# Side-chain substitutions in a nanobody against DNA-binding protein HU

The starting design is a 122-residue nanobody (VHH) modelled against HU from Bacteroidales, a small bacterial protein that binds and bends DNA. It sits with its second complementarity-determining region (CDR2) across the target's helices and alongside a neighbouring strand.

Target sequence: MNNKEFISELSRRFVYTNKDTTQLVSSVISIMTQQLQDGNTVAIQGFGTFEVRKKLERISINPATQQRMLIPPKLVLTYKPSAILKEKFK

Starting design: QVQLVESGGGLVQAGGSLRLSCAASGFTSRIDIIAWFRRAPGKEREFVAAIILLFGIMFYTDSVKGRFTISRDHAKNTVSLQMNSLRPEDTAVYYCAAFDRGSGPRLEFDYWGQGTRVTVSA

Predicted starting complex, target first:
Amino acid sequence: MNNKEFISELSRRFVYTNKDTTQLVSSVISIMTQQLQDGNTVAIQGFGTFEVRKKLERISINPATQQRMLIPPKLVLTYKPSAILKEKFK
Amino acid sequence: QVQLVESGGGLVQAGGSLRLSCAASGFTSRIDIIAWFRRAPGKEREFVAAIILLFGIMFYTDSVKGRFTISRDHAKNTVSLQMNSLRPEDTAVYYCAAFDRGSGPRLEFDYWGQGTRVTVSA
Repeated sequence: MNNKEFISELSRRFVYTNKDTTQLVSSVISIMTQQLQDGNTVAIQGFGTFEVRKKLERISINPATQQRMLIPPKLVLTYKPSAILKEKFK
Repeated sequence: QVQLVESGGGLVQAGGSLRLSCAASGFTSRIDIIAWFRRAPGKEREFVAAIILLFGIMFYTDSVKGRFTISRDHAKNTVSLQMNSLRPEDTAVYYCAAFDRGSGPRLEFDYWGQGTRVTVSA
């Protein structure tokens, strides 16, 4: 299912225009993205939870050169399926 | 006309529980986000939790994850915040806010309640 088909299906289910549906979906994605960027958790009932973890700065040694390298900190996005969803894949 | 009224605040010992309610009226069936914010004495108001009513998508700040649960009441116009395992740092005035489409929690919510006080004693 591509984005166009997804928008059409939602529009049909909620009796919205495709324009209104597109704007709604875009707003939901924007909100979810901003929440995750702020370090907040996004939980979708029956589906799962999105979390952002910060991997800390560390020092590593390049095995080829024996030089110390600084590995900068980074954000890692993770997804944990709900128990309900996991049951459906057994 | 949208109106928001919070209730359920009070005094509780650390480790205890409270359930806050936000009664909302005048909302349409369009996308509405109901959120809880809190303001501790001498601090800025901070985001706690939110729910996108149409989709049931829930958001939590890390400090309350696993302890607080936002949910919709059977009445559809009432959103609750179940607060478990309360800590003294949860002491604040809790505000319910409502948002119509297109903005994140950093943007101003259009409607705010008066607040309900929660005090968590050691």

Numbering is sequential along each chain and follows no antibody scheme. On the helices, binder Leu54 meets target Phe14, binder Phe55 covers target Leu24 and Val28, and binder Ile52 also touches Val28. Binder Phe59 lies among target Ile31, Met32, Gln35 and Val42, and binder Ile57 rests on target Ile44. Along the strand, binder Met58 and Tyr60 form backbone hydrogen bonds with target Ala43 and Thr41. Framework residues Phe47 and Thr61 reach target Asn40, and binder Lys65 forms a salt bridge with target Glu51.

All structures and judgements of binding here come from computation, and none from experiment. Each candidate is made from, and compared with, the best design so far, called the reference.

## 1. Phe59Leu

Phe59Leu scores below the starting design, which remains the reference. The phenylalanine ring spans target Ile31, Met32 and Gln35 on the helix and Val42 on the strand, whereas the leucine candidate cannot be placed reliably. Leucine is also hydrophobic, so the loss may reflect its smaller size and different shape.

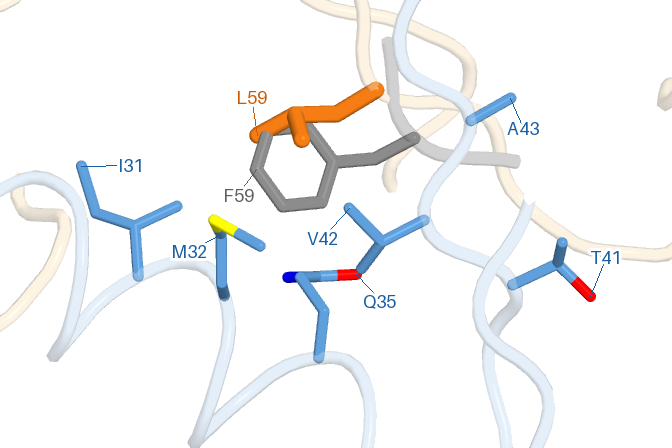
Phe59Leu, with the old side chain gray, the new one orange, and target Ile31, Met32, Gln35 and Val42 among the residues in blue. Throughout, dashed lines are the polar contacts of just the one model drawn; the text goes by what most predictions agree on, which may be fewer bonds.

## 2. Ile31Asp

Ile31Asp, in the binder's CDR1, is predicted to improve binding and is carried forward. The isoleucine has no consistent contact, and the aspartate only grazes target Leu24. Elsewhere, binder Lys65 loses its packing against target Thr41. These contacts do not explain the gain, although a charged group may suit a loop position near solvent better than a hydrophobic one.

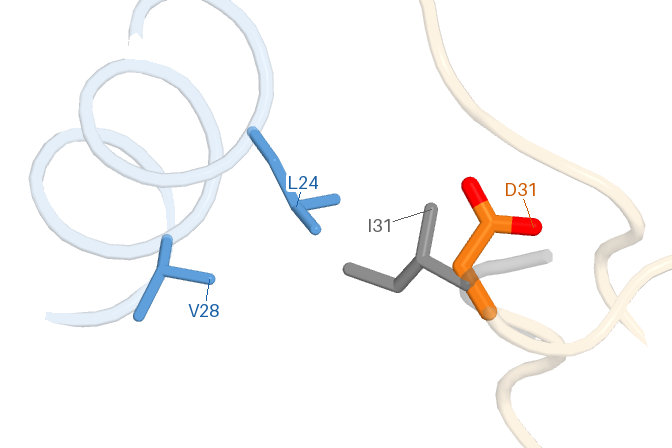
Binder Ile31Asp beside target Leu24 and Val28.

## 3. Leu107Thr

With Leu107Thr, predicted binding is much weaker, and the substitution is dropped. In the reference, this CDR3 leucine lies against target Ile31; with threonine, no dependable binding arrangement emerges. Threonine is shorter and carries a hydroxyl, so it probably covers this nonpolar part of the helix poorly.

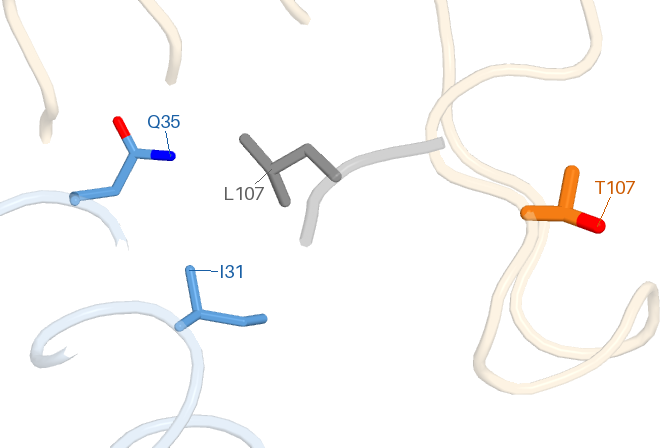
Leu107Thr, overlaid on the reference pose, with target Ile31 and Gln35.

## 4. Arg30Met/Phe55Met

Arg30Met/Phe55Met is far inferior by the score, and neither substitution is kept. Beforehand, binder Arg30 only brushes target Tyr16, while binder Phe55 lies against target Phe14, Leu24 and Val28. Afterwards, the model cannot settle on a pose. Removing an aromatic ring from a hydrophobic cluster is a plausible cause, but the simultaneous loss of the arginine prevents assigning blame.

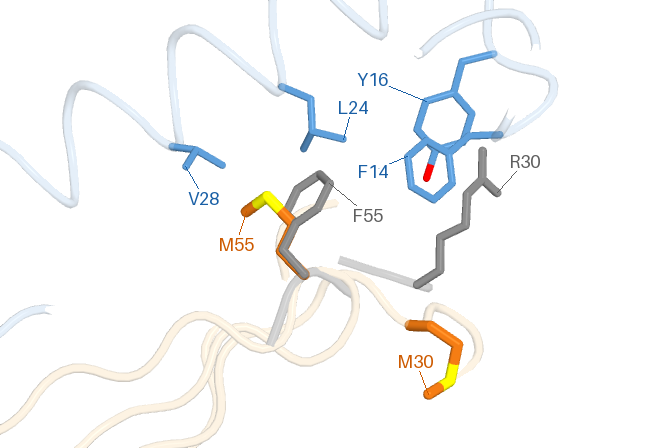
Arg30Met/Phe55Met, overlaid on the reference pose, with target Phe14, Tyr16, Leu24 and Val28.

## 5. Asp32Pro

Asp32Pro is predicted to be advantageous and joins Ile31Asp in the reference. Neither residue at binder position 32 holds a persistent contact with the target. Next door, binder Asp31 now packs against target Leu24, while binder Arg106 loses its packing against target Gln34. Proline restricts the backbone, so the benefit may be indirect, arising from the shape of CDR1.

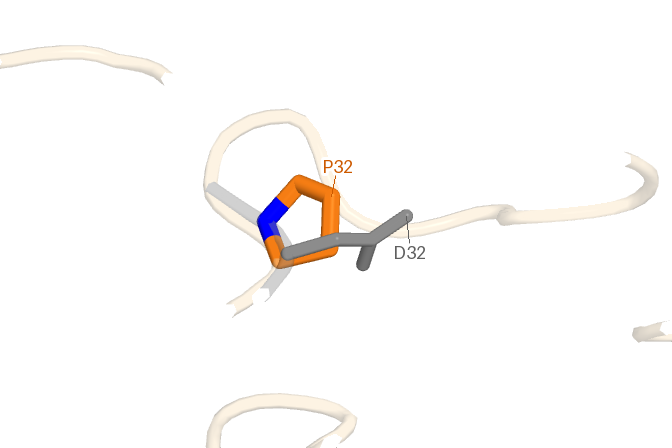
Asp32Pro, with no target residue near enough to be drawn.

## 6. Pro105Leu

Pro105Leu scores about level with the reference and is not adopted. The proline in CDR3 skims target Ser30 and Ile31, whereas leucine settles against target Leu24 and Ser27. The added packing brings no clear benefit, perhaps because it is offset by the loss of proline's rigidity.

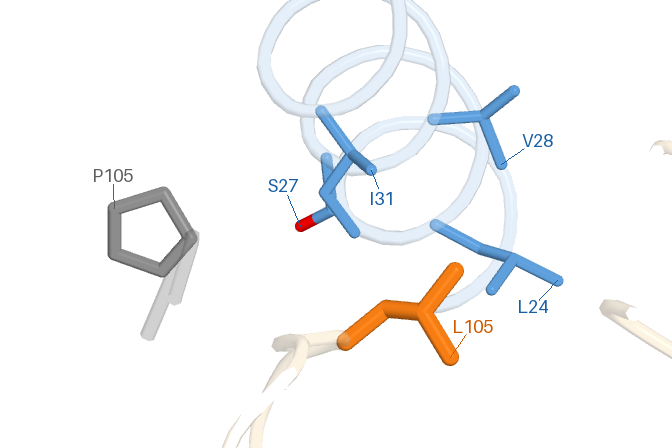
Pro105Leu, with the old binder overlaid on the new pose, near target Leu24, Ser27, Val28 and Ile31.

## 7. Met58Leu

Met58Leu is predicted to be tolerated, with essentially no change, so methionine stays. Both residues make the backbone hydrogen bond to target Ala43 and lie against target Ala43 and Gln45. Binder Arg30 also gains a hydrogen bond to the backbone of target Val15. An aliphatic side chain of similar size apparently serves just as well along this strand.

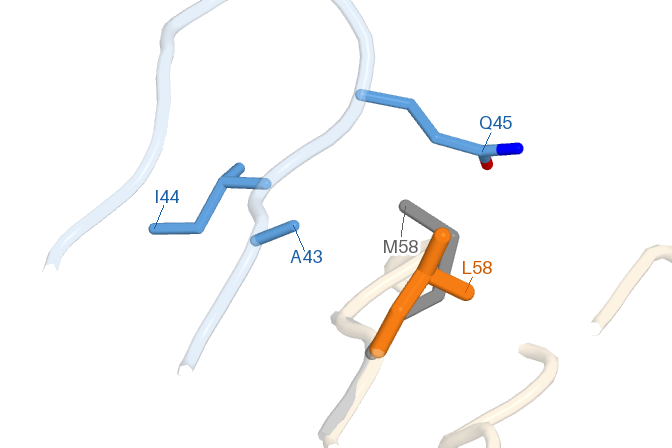
Met58Leu alongside target Ala43, Ile44 and Gln45.

## 8. Gly56His

Gly56His leaves predicted binding about the same, and the reference stands. Glycine makes only glancing contact with target Ala43, Ile44 and Gln45. Histidine packs against Gln45 and forms a backbone hydrogen bond with it, while binder Tyr60 gains packing against target Thr41. There seems to be room for a side chain here, but little reward for adding this one.

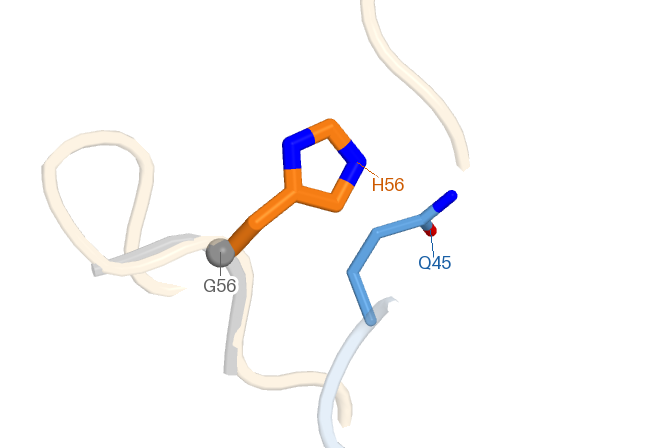
Gly56His next to target Gln45.

## 9. Phe59Pro

Phe59Pro is predicted to be severely damaging and is discarded. The reference's contacts with target Ile31, Met32, Gln35 and Val42 give way to a complex too uncertain to interpret. Proline cannot fill the space of a phenyl ring. It may also distort the backbone between binder Met58 and Tyr60, both of which pair with the target strand.

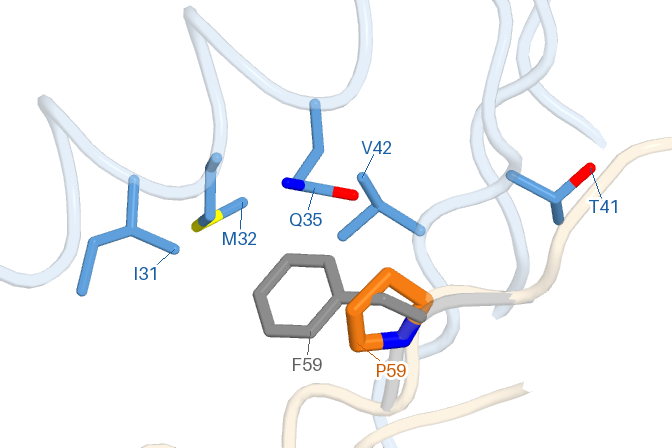
Phe59Pro, overlaid on the reference pose, with target Ile31, Met32, Gln35, Thr41 and Val42.

## 10. Ile57Asp

Ile57Asp scores far below the reference, so isoleucine is retained. That side chain rests on target Met32 and Ile44, and the aspartate candidate has no trustworthy pose. A carboxylate here would probably have to shed water without finding a polar partner. The same exchange scores well at binder position 31, where the isoleucine has no regular target contact to lose.

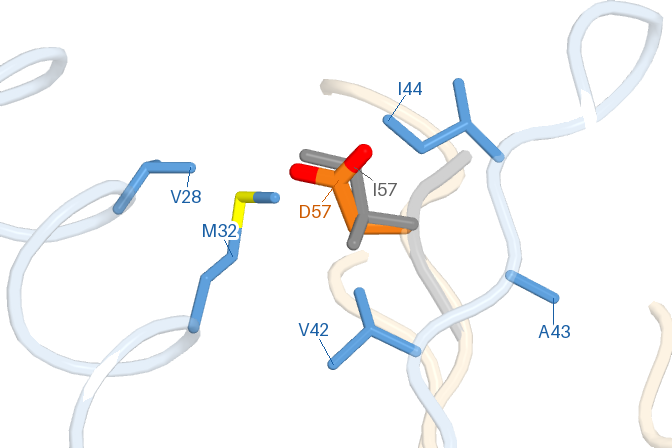
Ile57Asp, overlaid on the reference pose, with target Val28, Met32, Val42, Ala43 and Ile44.

## 11. Met58Phe

Met58Phe is predicted to impair binding greatly and is not kept. Methionine lies over target Ala43 and Gln45 and pairs its backbone with Ala43, but with phenylalanine the binder's placement becomes uncertain. Since leucine is tolerated, the likely difficulty is the broad, rigid ring, which may not fit while the two backbones stay close enough to pair.

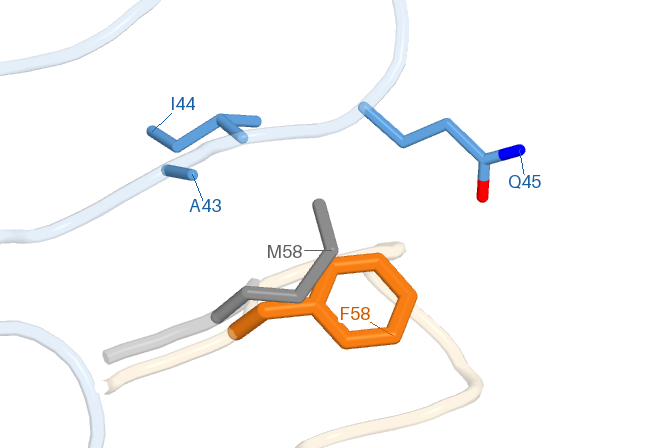
Met58Phe with target Ala43, Ile44 and Gln45.

## 12. Ile33Val/Phe59Asn

Predicted binding is far weaker for Ile33Val/Phe59Asn, and the reference is unchanged. Binder Ile33 has only a marginal contact with target Ile31, while binder Phe59 occupies its site between helix and strand. The candidate yields no reliable pose. A small polar amide at position 59 is the likelier cause, given the single substitutions there, although the effect of Ile33Val is not isolated.

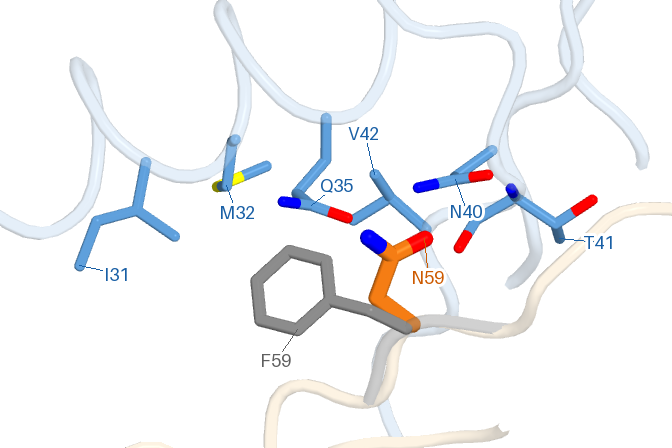
Phe59Asn, overlaid on the reference pose, with target residues including Ile31, Met32, Gln35 and Val42.

## 13. Ser29Ile/Gly102Val

Ser29Ile/Gly102Val is superior by the score, and both substitutions enter the reference. Binder position 29 has no lasting target contact before or after. In CDR3, Gly102 likewise has none, but valine reaches target Leu24 and Ser27. Binder Leu54 also gains packing against target Phe14, as binder Arg30 loses a hydrogen bond to that residue's backbone.

Valine plausibly extends the nonpolar coverage of the helix. However, neither substitution is tested alone, and Pro105Leu reaches the same two target residues without a gain, so the credit belongs to the pair.

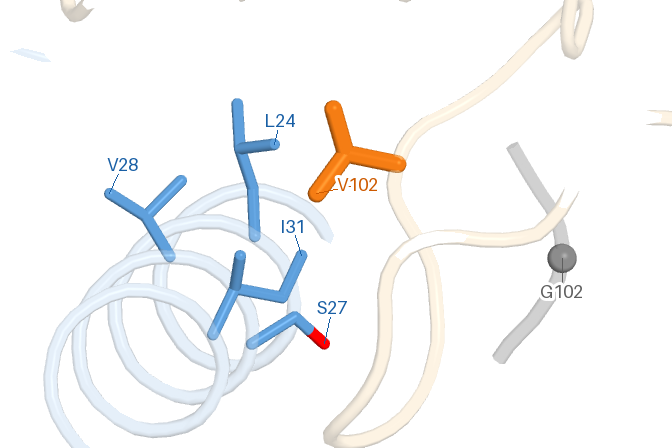
Gly102Val, with the old binder overlaid on the new pose, near target Leu24, Ser27, Val28 and Ile31.

## 14. Phe59Glu/Pro105Trp

Phe59Glu/Pro105Trp scores far below the new reference and is set aside. Before the change, binder Phe59 holds its usual contacts and binder Pro105 lightly touches target Ser30, Ile31 and Gln34. After it, the binder cannot be positioned with confidence. Glutamate would bring charge into a largely nonpolar site, and tryptophan might crowd the helix, but their effects cannot be separated.

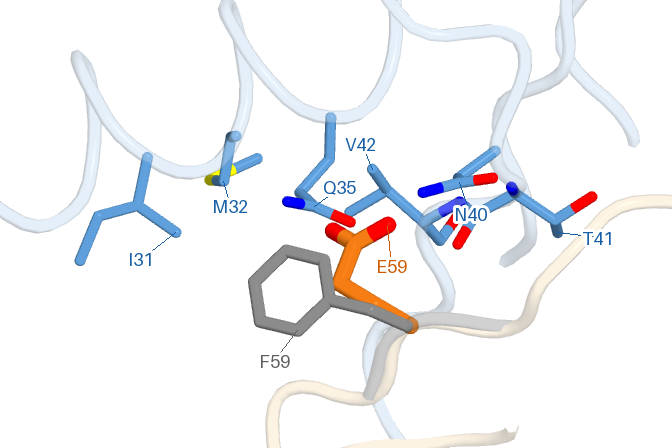
Phe59Glu, overlaid on the reference pose, with target residues including Ile31, Met32, Gln35 and Val42.

## 15. Ile52Tyr

Ile52Tyr is inferior by the score, so isoleucine stays. Both side chains contact target Val28, and the differences appear elsewhere. Binder Leu54 and Ile57 lose their packing against target Phe14 and Met32, respectively, and binder Gly56 loses a backbone hydrogen bond with target Gln45. In exchange, binder Arg30 bonds to the backbone of target Phe14 and binder Phe47 meets target Asn40. The larger ring appears to keep its own contact while displacing its CDR2 neighbours.

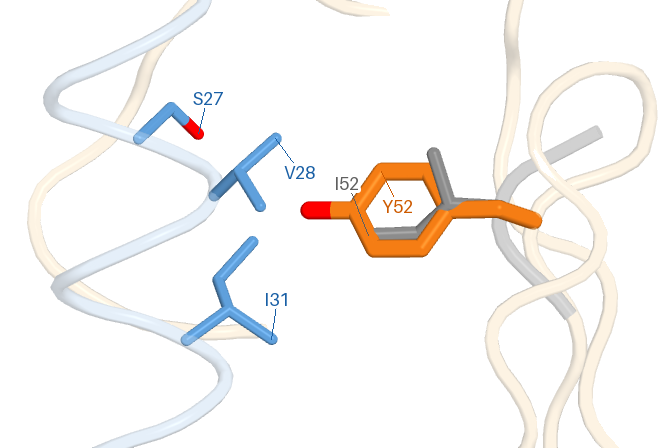
Ile52Tyr near target Ser27, Val28 and Ile31.

## 16. Phe59Tyr

Phe59Tyr is predicted to be highly damaging and is rejected. Tyrosine adds only a hydroxyl to the ring that sits among target Ile31, Met32, Gln35 and Val42, yet no convincing pose remains. The site may lack either the room or a hydrogen-bond partner for that group. Aromatic character alone therefore seems insufficient.

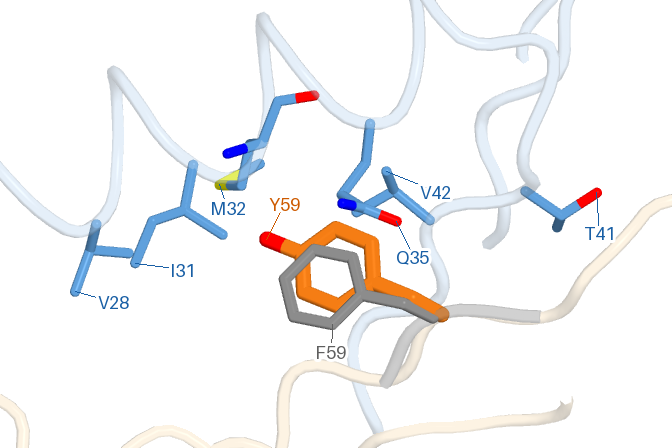
Phe59Tyr, overlaid on the reference pose, with target residues including Ile31, Met32, Gln35 and Val42.

## 17. Leu54Ile

Leu54Ile scores on a par with the reference and is not carried forward. Either isomer lies against target Phe14. Elsewhere, binder Arg106 gains a hydrogen bond to target Gln34, and binder Val102 loses its packing against target Ser27. Position 54 seems to accept either branching pattern in a nonpolar side chain of this size.

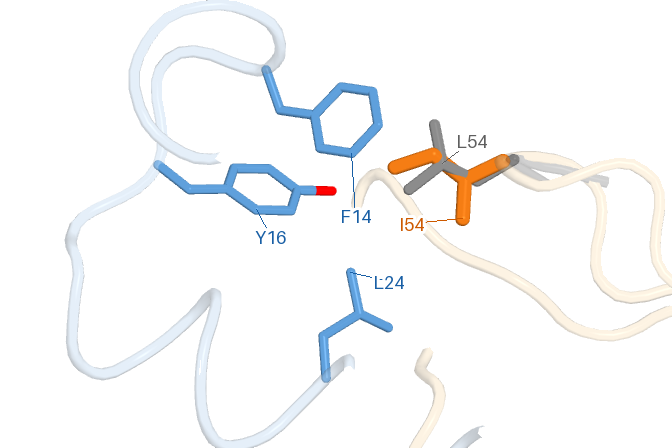
Leu54Ile with target Phe14, Tyr16 and Leu24.

## The best design and what the target favors

The best design overall is candidate 13, which carries Ser29Ile/Ile31Asp/Asp32Pro/Gly102Val. It scores far above the starting design, and its interface is predicted with moderate confidence.

Final design: QVQLVESGGGLVQAGGSLRLSCAASGFTIRDPIIAWFRRAPGKEREFVAAIILLFGIMFYTDSVKGRFTISRDHAKNTVSLQMNSLRPEDTAVYYCAAFDRVSGPRLEFDYWGQGTRVTVSA

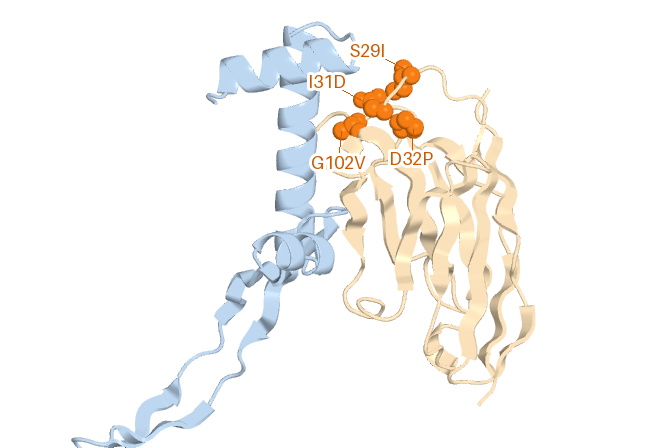
The final complex, with the target pale blue, the binder pale orange and the side chains that differ from the start as orange spheres.

The predictions favor a binder that pairs its backbone with the target strand, through binder Gly56, Met58 and Tyr60, while covering the adjacent helices with well-fitted hydrophobic side chains. They favor phenylalanine at binder position 59, between helix and strand, supported by nonpolar Ile57 on target Met32 and Ile44 and by Leu107 on target Ile31 and Gln35. Binder Phe55 probably matters too, though it is changed only in a pair. Position 52 prefers isoleucine to tyrosine, position 58 accepts methionine or leucine, and position 54 accepts leucine or isoleucine.

The predicted gains lie around this core: aspartate at binder position 31, proline at 32, and isoleucine at 29 together with valine at 102. Extra contact alone, as with histidine at 56 or leucine at 105, need not help. The predictions argue against polar or charged replacements at the hydrophobic contacts, against aromatic rings at 52 and 58, and against even close substitutes for Phe59.